# Substitutions in a nanobody against Actin related protein 10

A phenylalanine on a helix of Actin related protein 10 lay at the heart of this binding site, with side chains from all three CDR loops of a nanobody gathered around it. Nearby ran a target strand whose backbone hydrogen-bonded to CDR3. All structures and binding outcomes described here were computed, not measured.

Target sequence: MPLYEGLGSGGEKTAVVIDLGEAFTKCGFAGETGPRCIIPSVIKKAGLPKPIKVVQYNINTEELYSYLKEFIHILYFRHLLVNPRDRRVVVIESVLCPSHFRETLTRVLFKYFEVPVFYVVVFYRAMYC

Starting nanobody: EVQLVESGGRLVRTGGSLRLSCAASGFTISDYLMGWFRQAPGKEREVVAAIAASIGVAWHADFVKGRFTISRDNAKNTVYLQMNSLKPEDTAVYYCAALGGGLYSRYPEDFDYWGQGTQVTVSS

Numbering is sequential along each chain and follows no antibody scheme. At the start, the binder's Leu33, Ala50, Trp59, Tyr104 and Arg106 surrounded that phenylalanine, target Phe110, while CDR3 lay along target Pro116 to Tyr119. Each mutant was made from, and compared with, the best design so far, called the parent.

## Leu103Gly/Tyr104Phe

The predicted effect of Leu103Gly/Tyr104Phe on binding was a reduction, so the parent stayed. In CDR3, Leu103 had rested against target Leu7, Val117 and Tyr119, whereas glycine only grazed the strand. Phe104 kept the tyrosine's contacts with target Thr106, Phe110 and Phe118. Lost leucine packing is a plausible cause, although the missing hydroxyl may also have mattered.

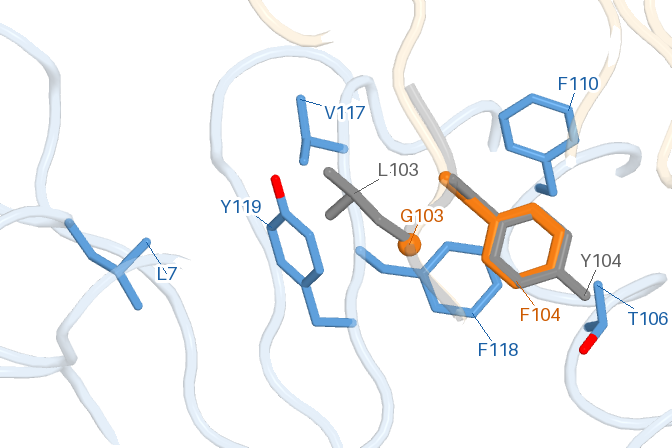
Leu103Gly/Tyr104Phe near target Phe110, Val117, Phe118 and Tyr119, with old side chains gray, new ones orange and target residues blue. Throughout, dashed lines are the polar contacts of just the one model drawn; the description keeps to bonds found in a majority of the models.

## Ala53Pro/Ser54Gly

Ala53Pro/Ser54Gly improved predicted affinity, and this mutant became the parent. Neither original CDR2 residue had held a steady contact; afterwards Pro53 still had none and Gly54 just brushed target Glu103. Their neighbour Ile55 gained a hydrogen bond from its backbone to that glutamate and stopped packing against target Thr106. Proline restricts a backbone and glycine permits unusual turns, so together they may have reshaped the loop.

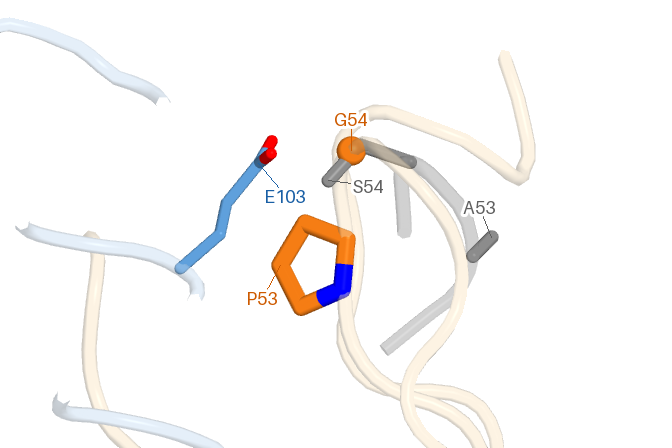
Ala53Pro/Ser54Gly beside target Glu103.

## Gly102Phe/Ser105Ile

The Gly102Phe/Ser105Ile mutant was predicted to bind far worse and was dropped. In the parent's CDR3, Gly102 had skimmed target Phe118, Tyr119 and Val120, and Ser105 had lain against target Val117. The mutant could not be placed reliably, leaving its contacts unknown. Larger side chains so near the strand may have been hard to accommodate.

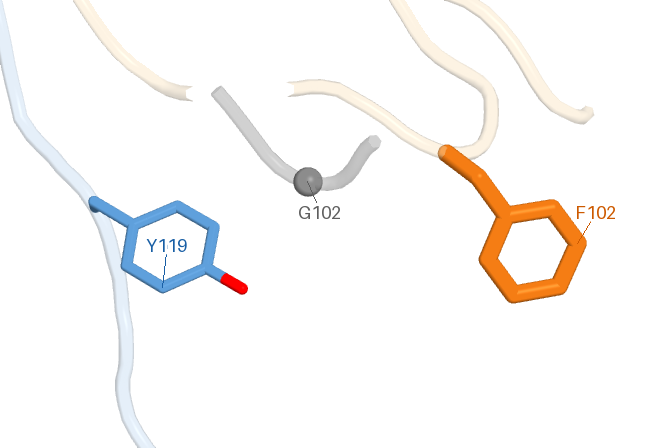
Gly102Phe near target Tyr119, with the mutant overlaid on the parent's pose.

## Asp110Tyr

The effect of Asp110Tyr on modelled binding was a large reduction, and the parent was kept. This CDR3 aspartate had made only glancing contact with target Val117. Tyrosine packed against that valine and hydrogen-bonded to target Arg88, while binder Leu103 lost its hold on the same valine. These contacts do not explain so large a drop.

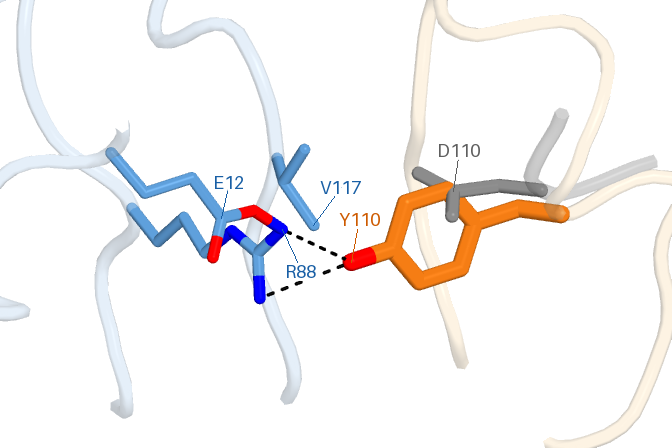
Asp110Tyr with target Glu12, Arg88 and Val117.

## Trp59Asn/Arg106Ile

Trp59Asn/Arg106Ile weakened predicted affinity and was set aside. Trp59 in CDR2 had packed against target Phe110 and Glu114 and hydrogen-bonded to the glutamate. Asparagine touched the phenylalanine and bonded to its backbone, but lost the glutamate. In CDR3, Ile106 kept the main-chain bond to target Pro116 but could not replace arginine's bonds to the backbone of target Phe110 and Val115. Either loss could have contributed.

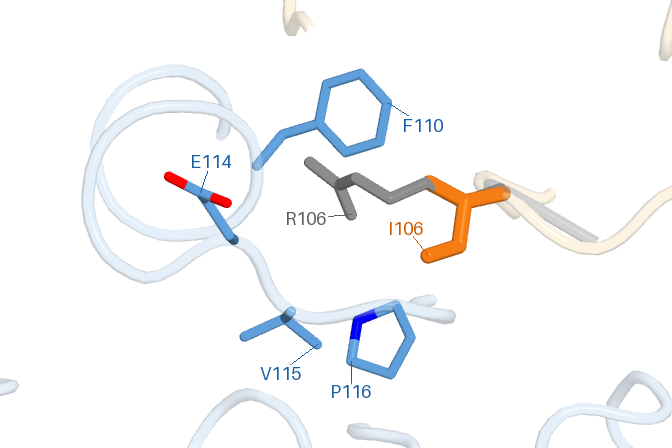
Arg106Ile with target Phe110, Glu114, Val115 and Pro116.

## Trp59Val/Arg106Ile

With Trp59Val/Arg106Ile, the nanobody was expected to bind worse, so the parent remained. Val59 touched target Phe110 and Lys111 but gave up target Glu114, and Ile106 again lacked arginine's side-chain hydrogen bonds. Binder Ala50 and Tyr104 also lost their packing against target Phe110. Neither a polar nor a nonpolar replacement for Trp59 helped enough alongside Ile106, though neither position was tested alone.

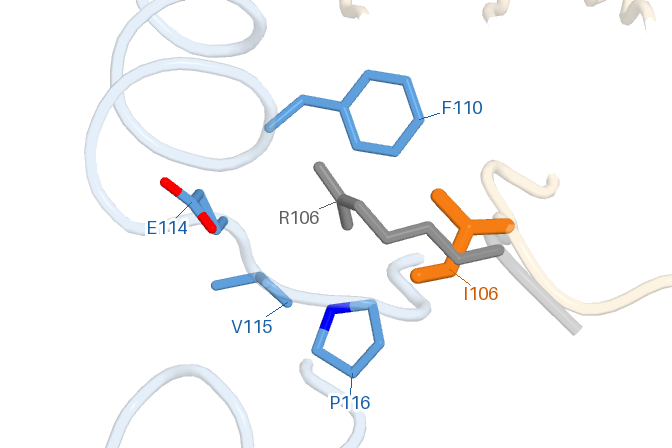
Arg106Ile beside target Phe110 and the Glu114 to Pro116 loop.

## Gly54Lys/Gly102Val

Judged against the parent, Gly54Lys/Gly102Val brought a large reduction in predicted binding and was discarded. Gly54 in CDR2 had lightly touched target Glu103, and Gly102 in CDR3 the target strand. No dependable pose emerged, so there was no evidence that lysine paired with the glutamate. Either glycine may have allowed a backbone shape that its replacement resisted.

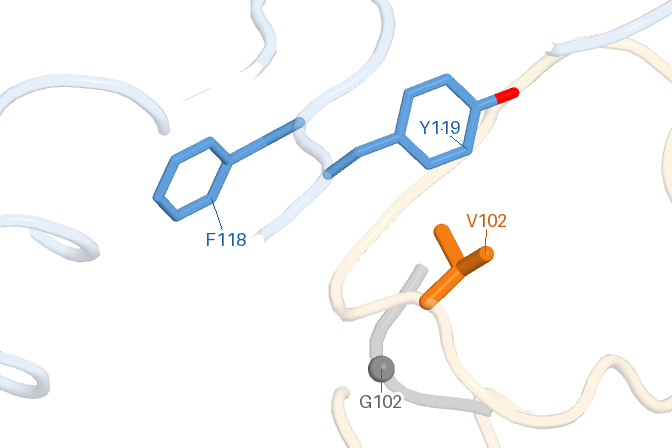
Gly102Val near target Phe118 and Tyr119.

## Leu103Met

Leu103Met left predicted affinity about as it was, and the parent kept its leucine. Both side chains packed from CDR3 against target Val117 and Tyr119. They are hydrophobic and similar in size, which suggests that this patch needed nonpolar cover more than one exact shape.

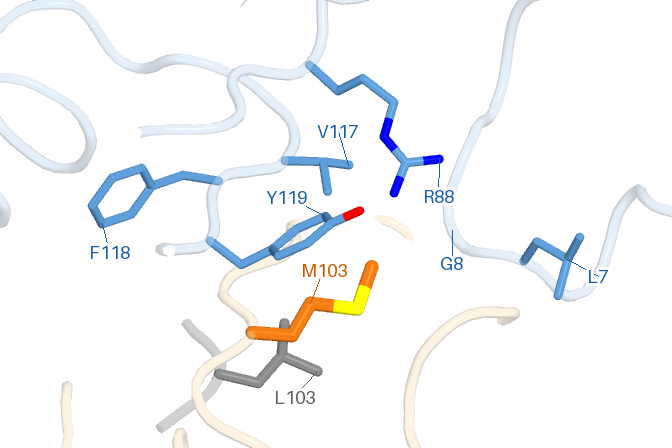
Leu103Met with target Val117, Phe118 and Tyr119.

## Ile55Gln/Tyr104Asn

The Ile55Gln/Tyr104Asn mutant bound far worse in the predictions and went no further. Gln55 in CDR2 still leaned on target Glu103, but the backbone hydrogen bond to it disappeared. Asn104 in CDR3 preserved contact with target Phe110 and Phe118, including the main-chain bond, yet no longer reached target Thr106. A small amide probably filled this space less well than a ring, although both substitutions may have cost something.

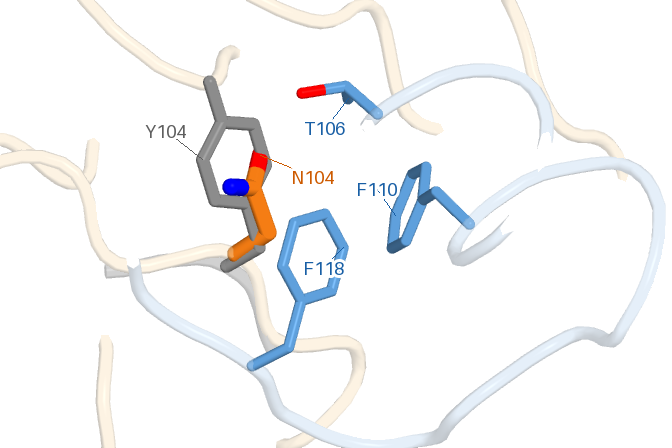
Tyr104Asn among target Thr106, Phe110 and Phe118.

## Gly102Phe/Tyr107Asp

The computed effect of Gly102Phe/Tyr107Asp, both in CDR3, was a large loss of binding, leaving the parent in place. Phe102 gained packing and a main-chain hydrogen bond with target Val120, so a large residue could fit there. Binder Tyr107, however, had covered target Pro116 and Val117, and aspartate made no lasting contact. Uncovering that nonpolar patch may have outweighed the gain.

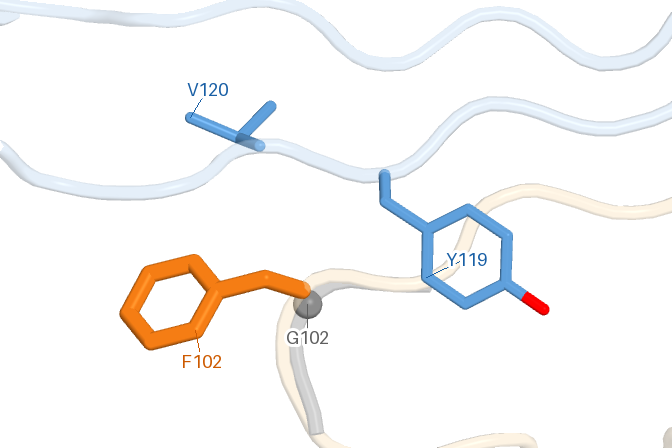
Gly102Phe beside target Tyr119 and Val120.

## Ala52Leu

Ala52Leu raised predicted affinity and was carried forward. The CDR2 alanine had scarcely reached target Thr106, whereas leucine packed against target Phe110. Backbone hydrogen bonds appeared from binder Ala58 to target Lys111 and from binder Gly102 to target Val120, although Ile55 let go of target Glu103 and Leu103 of target Val117. The longer hydrophobic side chain probably filled spare room beside the central ring.

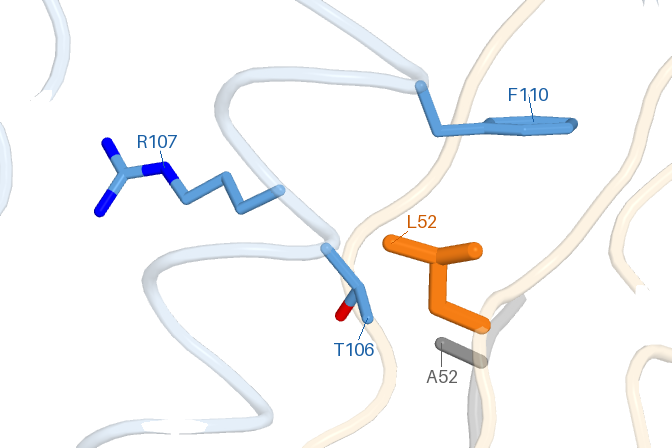
Ala52Leu with target Thr106, Arg107 and Phe110.

## Tyr104Glu/Asp110Tyr

With Tyr104Glu/Asp110Tyr, the nanobody was predicted to bind far worse, and the parent stood. In CDR3, Tyr104 had nestled among target Thr106, Phe110 and Phe118, while Asp110 had only skirted target Leu7 to Ser9 and Val117. The mutant had no trustworthy pose. Burying a carboxylate between phenylalanines would be costly, but Asp110Tyr had also done badly alone.

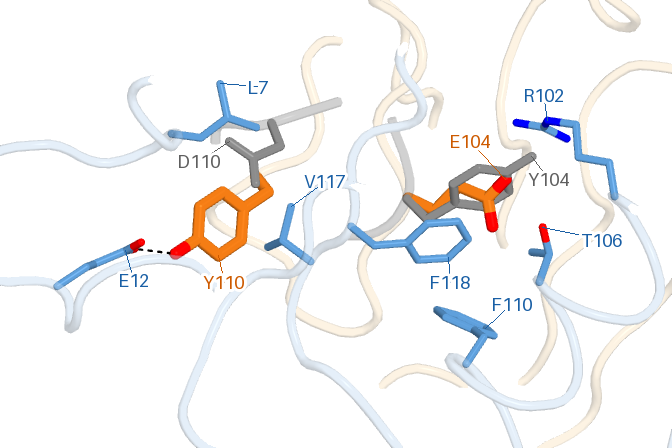
Tyr104Glu/Asp110Tyr with target Thr106, Phe110, Val117 and Phe118.

## Tyr104Trp

The effect of Tyr104Trp was a steep fall in predicted binding, so tyrosine was retained. Tryptophan packed against the same target residues, Thr106, Phe110 and Phe118, and kept the main-chain bond to the last. The contacts therefore leave the result unexplained. Perhaps the larger ring fitted awkwardly; being aromatic was evidently not enough at this CDR3 position.

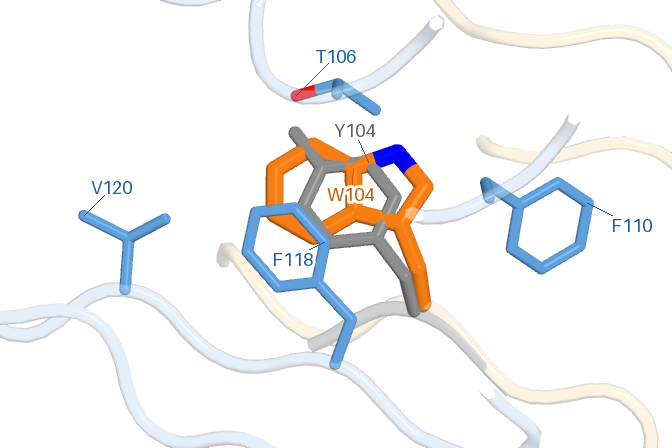
Tyr104Trp among target Thr106, Phe110, Phe118 and Val120.

## Tyr107Arg/Asp110Tyr

Tyr107Arg/Asp110Tyr improved computed affinity, and both CDR3 substitutions entered the parent. Binder Arg107 covered target Pro116 and Val117 as tyrosine had, plausibly with its long hydrocarbon stem, and binder Tyr110 turned a faint contact with that valine into packing. Ser105 gained a hydrogen bond to the backbone of target Pro116, while Arg106 lost its main-chain bond there and Tyr104 drew away from target Phe110.

Asp110Tyr alone had been strongly unfavorable in an earlier parent. Its effect may depend on the binder's Arg107 or Leu52, or the arginine may have supplied the whole gain.

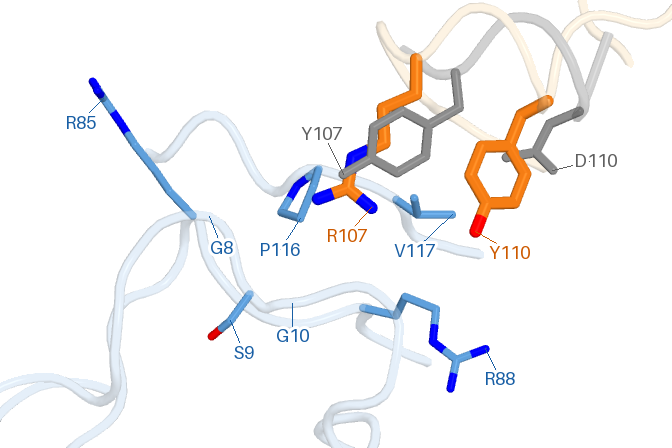
Tyr107Arg/Asp110Tyr near target Arg88, Pro116 and Val117.

## Val57Trp/Arg106Ala

The Val57Trp/Arg106Ala mutant was expected to bind far worse and was not kept. Val57 in CDR2 had rested on target Arg107, and Arg106 in CDR3 had hydrogen-bonded to the backbone of target Phe110, Glu114 and Val115. Alanine cannot make those side-chain bonds, and tryptophan may have crowded the helix, but without a reliable pose both explanations remained tentative.

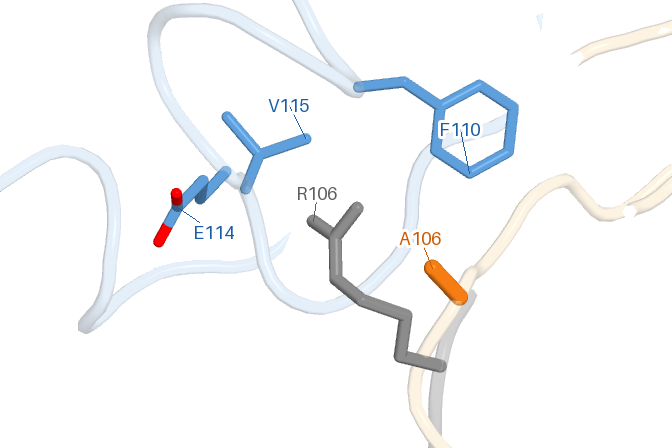
Arg106Ala with target Phe110, Glu114 and Val115.

## Leu52Val/Tyr104Ser

Relative to the parent, Leu52Val/Tyr104Ser caused a large reduction in modelled binding and was rejected. Val52 in CDR2 still touched target Thr106 and Phe110, as leucine had. Ser104 in CDR3 stayed on target Phe118 but traded target Thr106 for Phe110. The backbone bonds made by binder Ala58 and Gly102 vanished, suggesting that the smaller side chains let the loops settle differently.

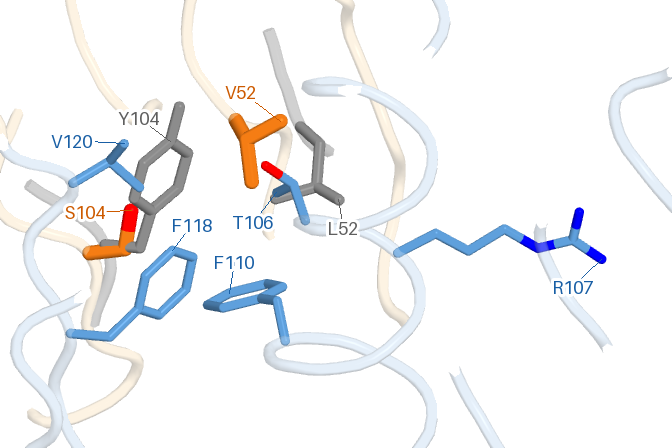
Leu52Val/Tyr104Ser with target Thr106, Phe110 and Phe118.

## Ala50Val/Ser105Phe

Ala50Val/Ser105Phe greatly weakened predicted affinity, and the parent was unchanged. Ala50 in CDR2 had sat against target Phe110, while Ser105 in CDR3 had touched target Val117 and bonded to the backbone of target Pro116. The mutant's placement was too uncertain to show contacts. Both substitutions added bulk where space may have been tight, and phenylalanine also removed a hydrogen-bonding hydroxyl.

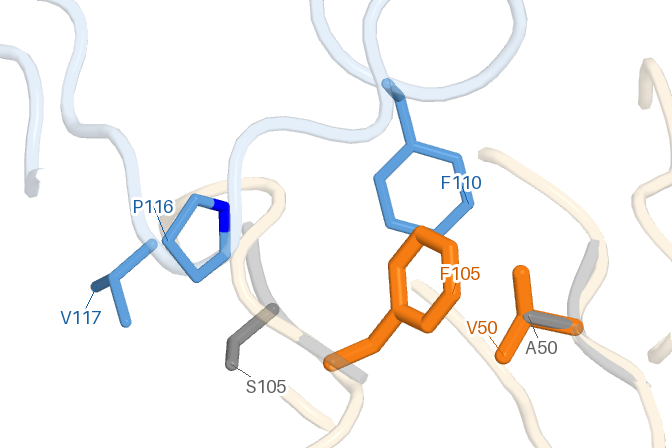
Ala50Val/Ser105Phe overlaid on the parent's pose, with target Phe110, Pro116 and Val117.

## The resulting design

The best design carried Ala52Leu/Ala53Pro/Ser54Gly/Tyr107Arg/Asp110Tyr. It was predicted to bind far better than the starting nanobody, and its interface was modelled with confidence.

Final nanobody: EVQLVESGGRLVRTGGSLRLSCAASGFTISDYLMGWFRQAPGKEREVVAAILPGIGVAWHADFVKGRFTISRDNAKNTVYLQMNSLKPEDTAVYYCAALGGGLYSRRPEYFDYWGQGTQVTVSS

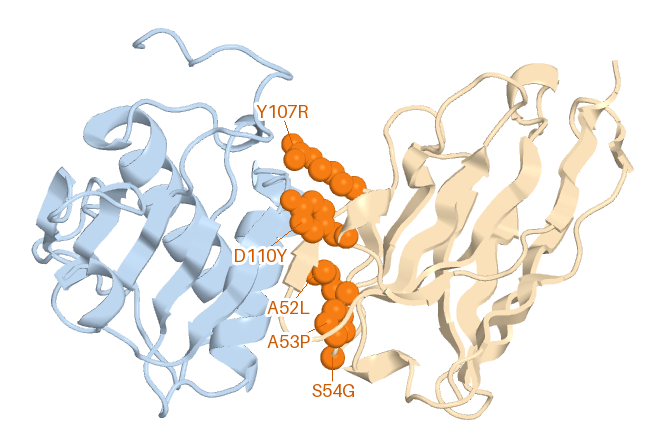
The whole final complex, with the target pale blue, the binder pale orange and side chains that differ from the start as orange spheres.

## What this target wants from a binder

The predictions favored a hydrophobic collar around target Phe110, built from binder Leu33, Ala50, Leu52 and Trp59. Leucine at position 52 was the only substitution shown to help by itself. Next to it, the Pro53 and Gly54 pair was favored, probably for loop shape.

Along the target strand, they favored main-chain bonds from binder Gly102 and Tyr104 to target Val120 and Phe118, respectively, with leucine or methionine at binder position 103. Every mutant lacking Tyr104 fared worse, though only tryptophan was tested alone. Binder Ser105 and Arg106 supplied side-chain hydrogen bonds to the target's backbone around its Glu114 to Pro116 loop. Binder Arg107 and Tyr110, favored as a pair, covered target Pro116 and Val117.

The predictions disfavored Asp110Tyr by itself, as well as mutants that replaced binder Trp59 or Arg106, enlarged Ala50, Gly102 or Ser105, stripped the side chain from Leu103, or put aspartate at position 107. Those latter warnings came from paired substitutions, so they apply most firmly to the combinations tried.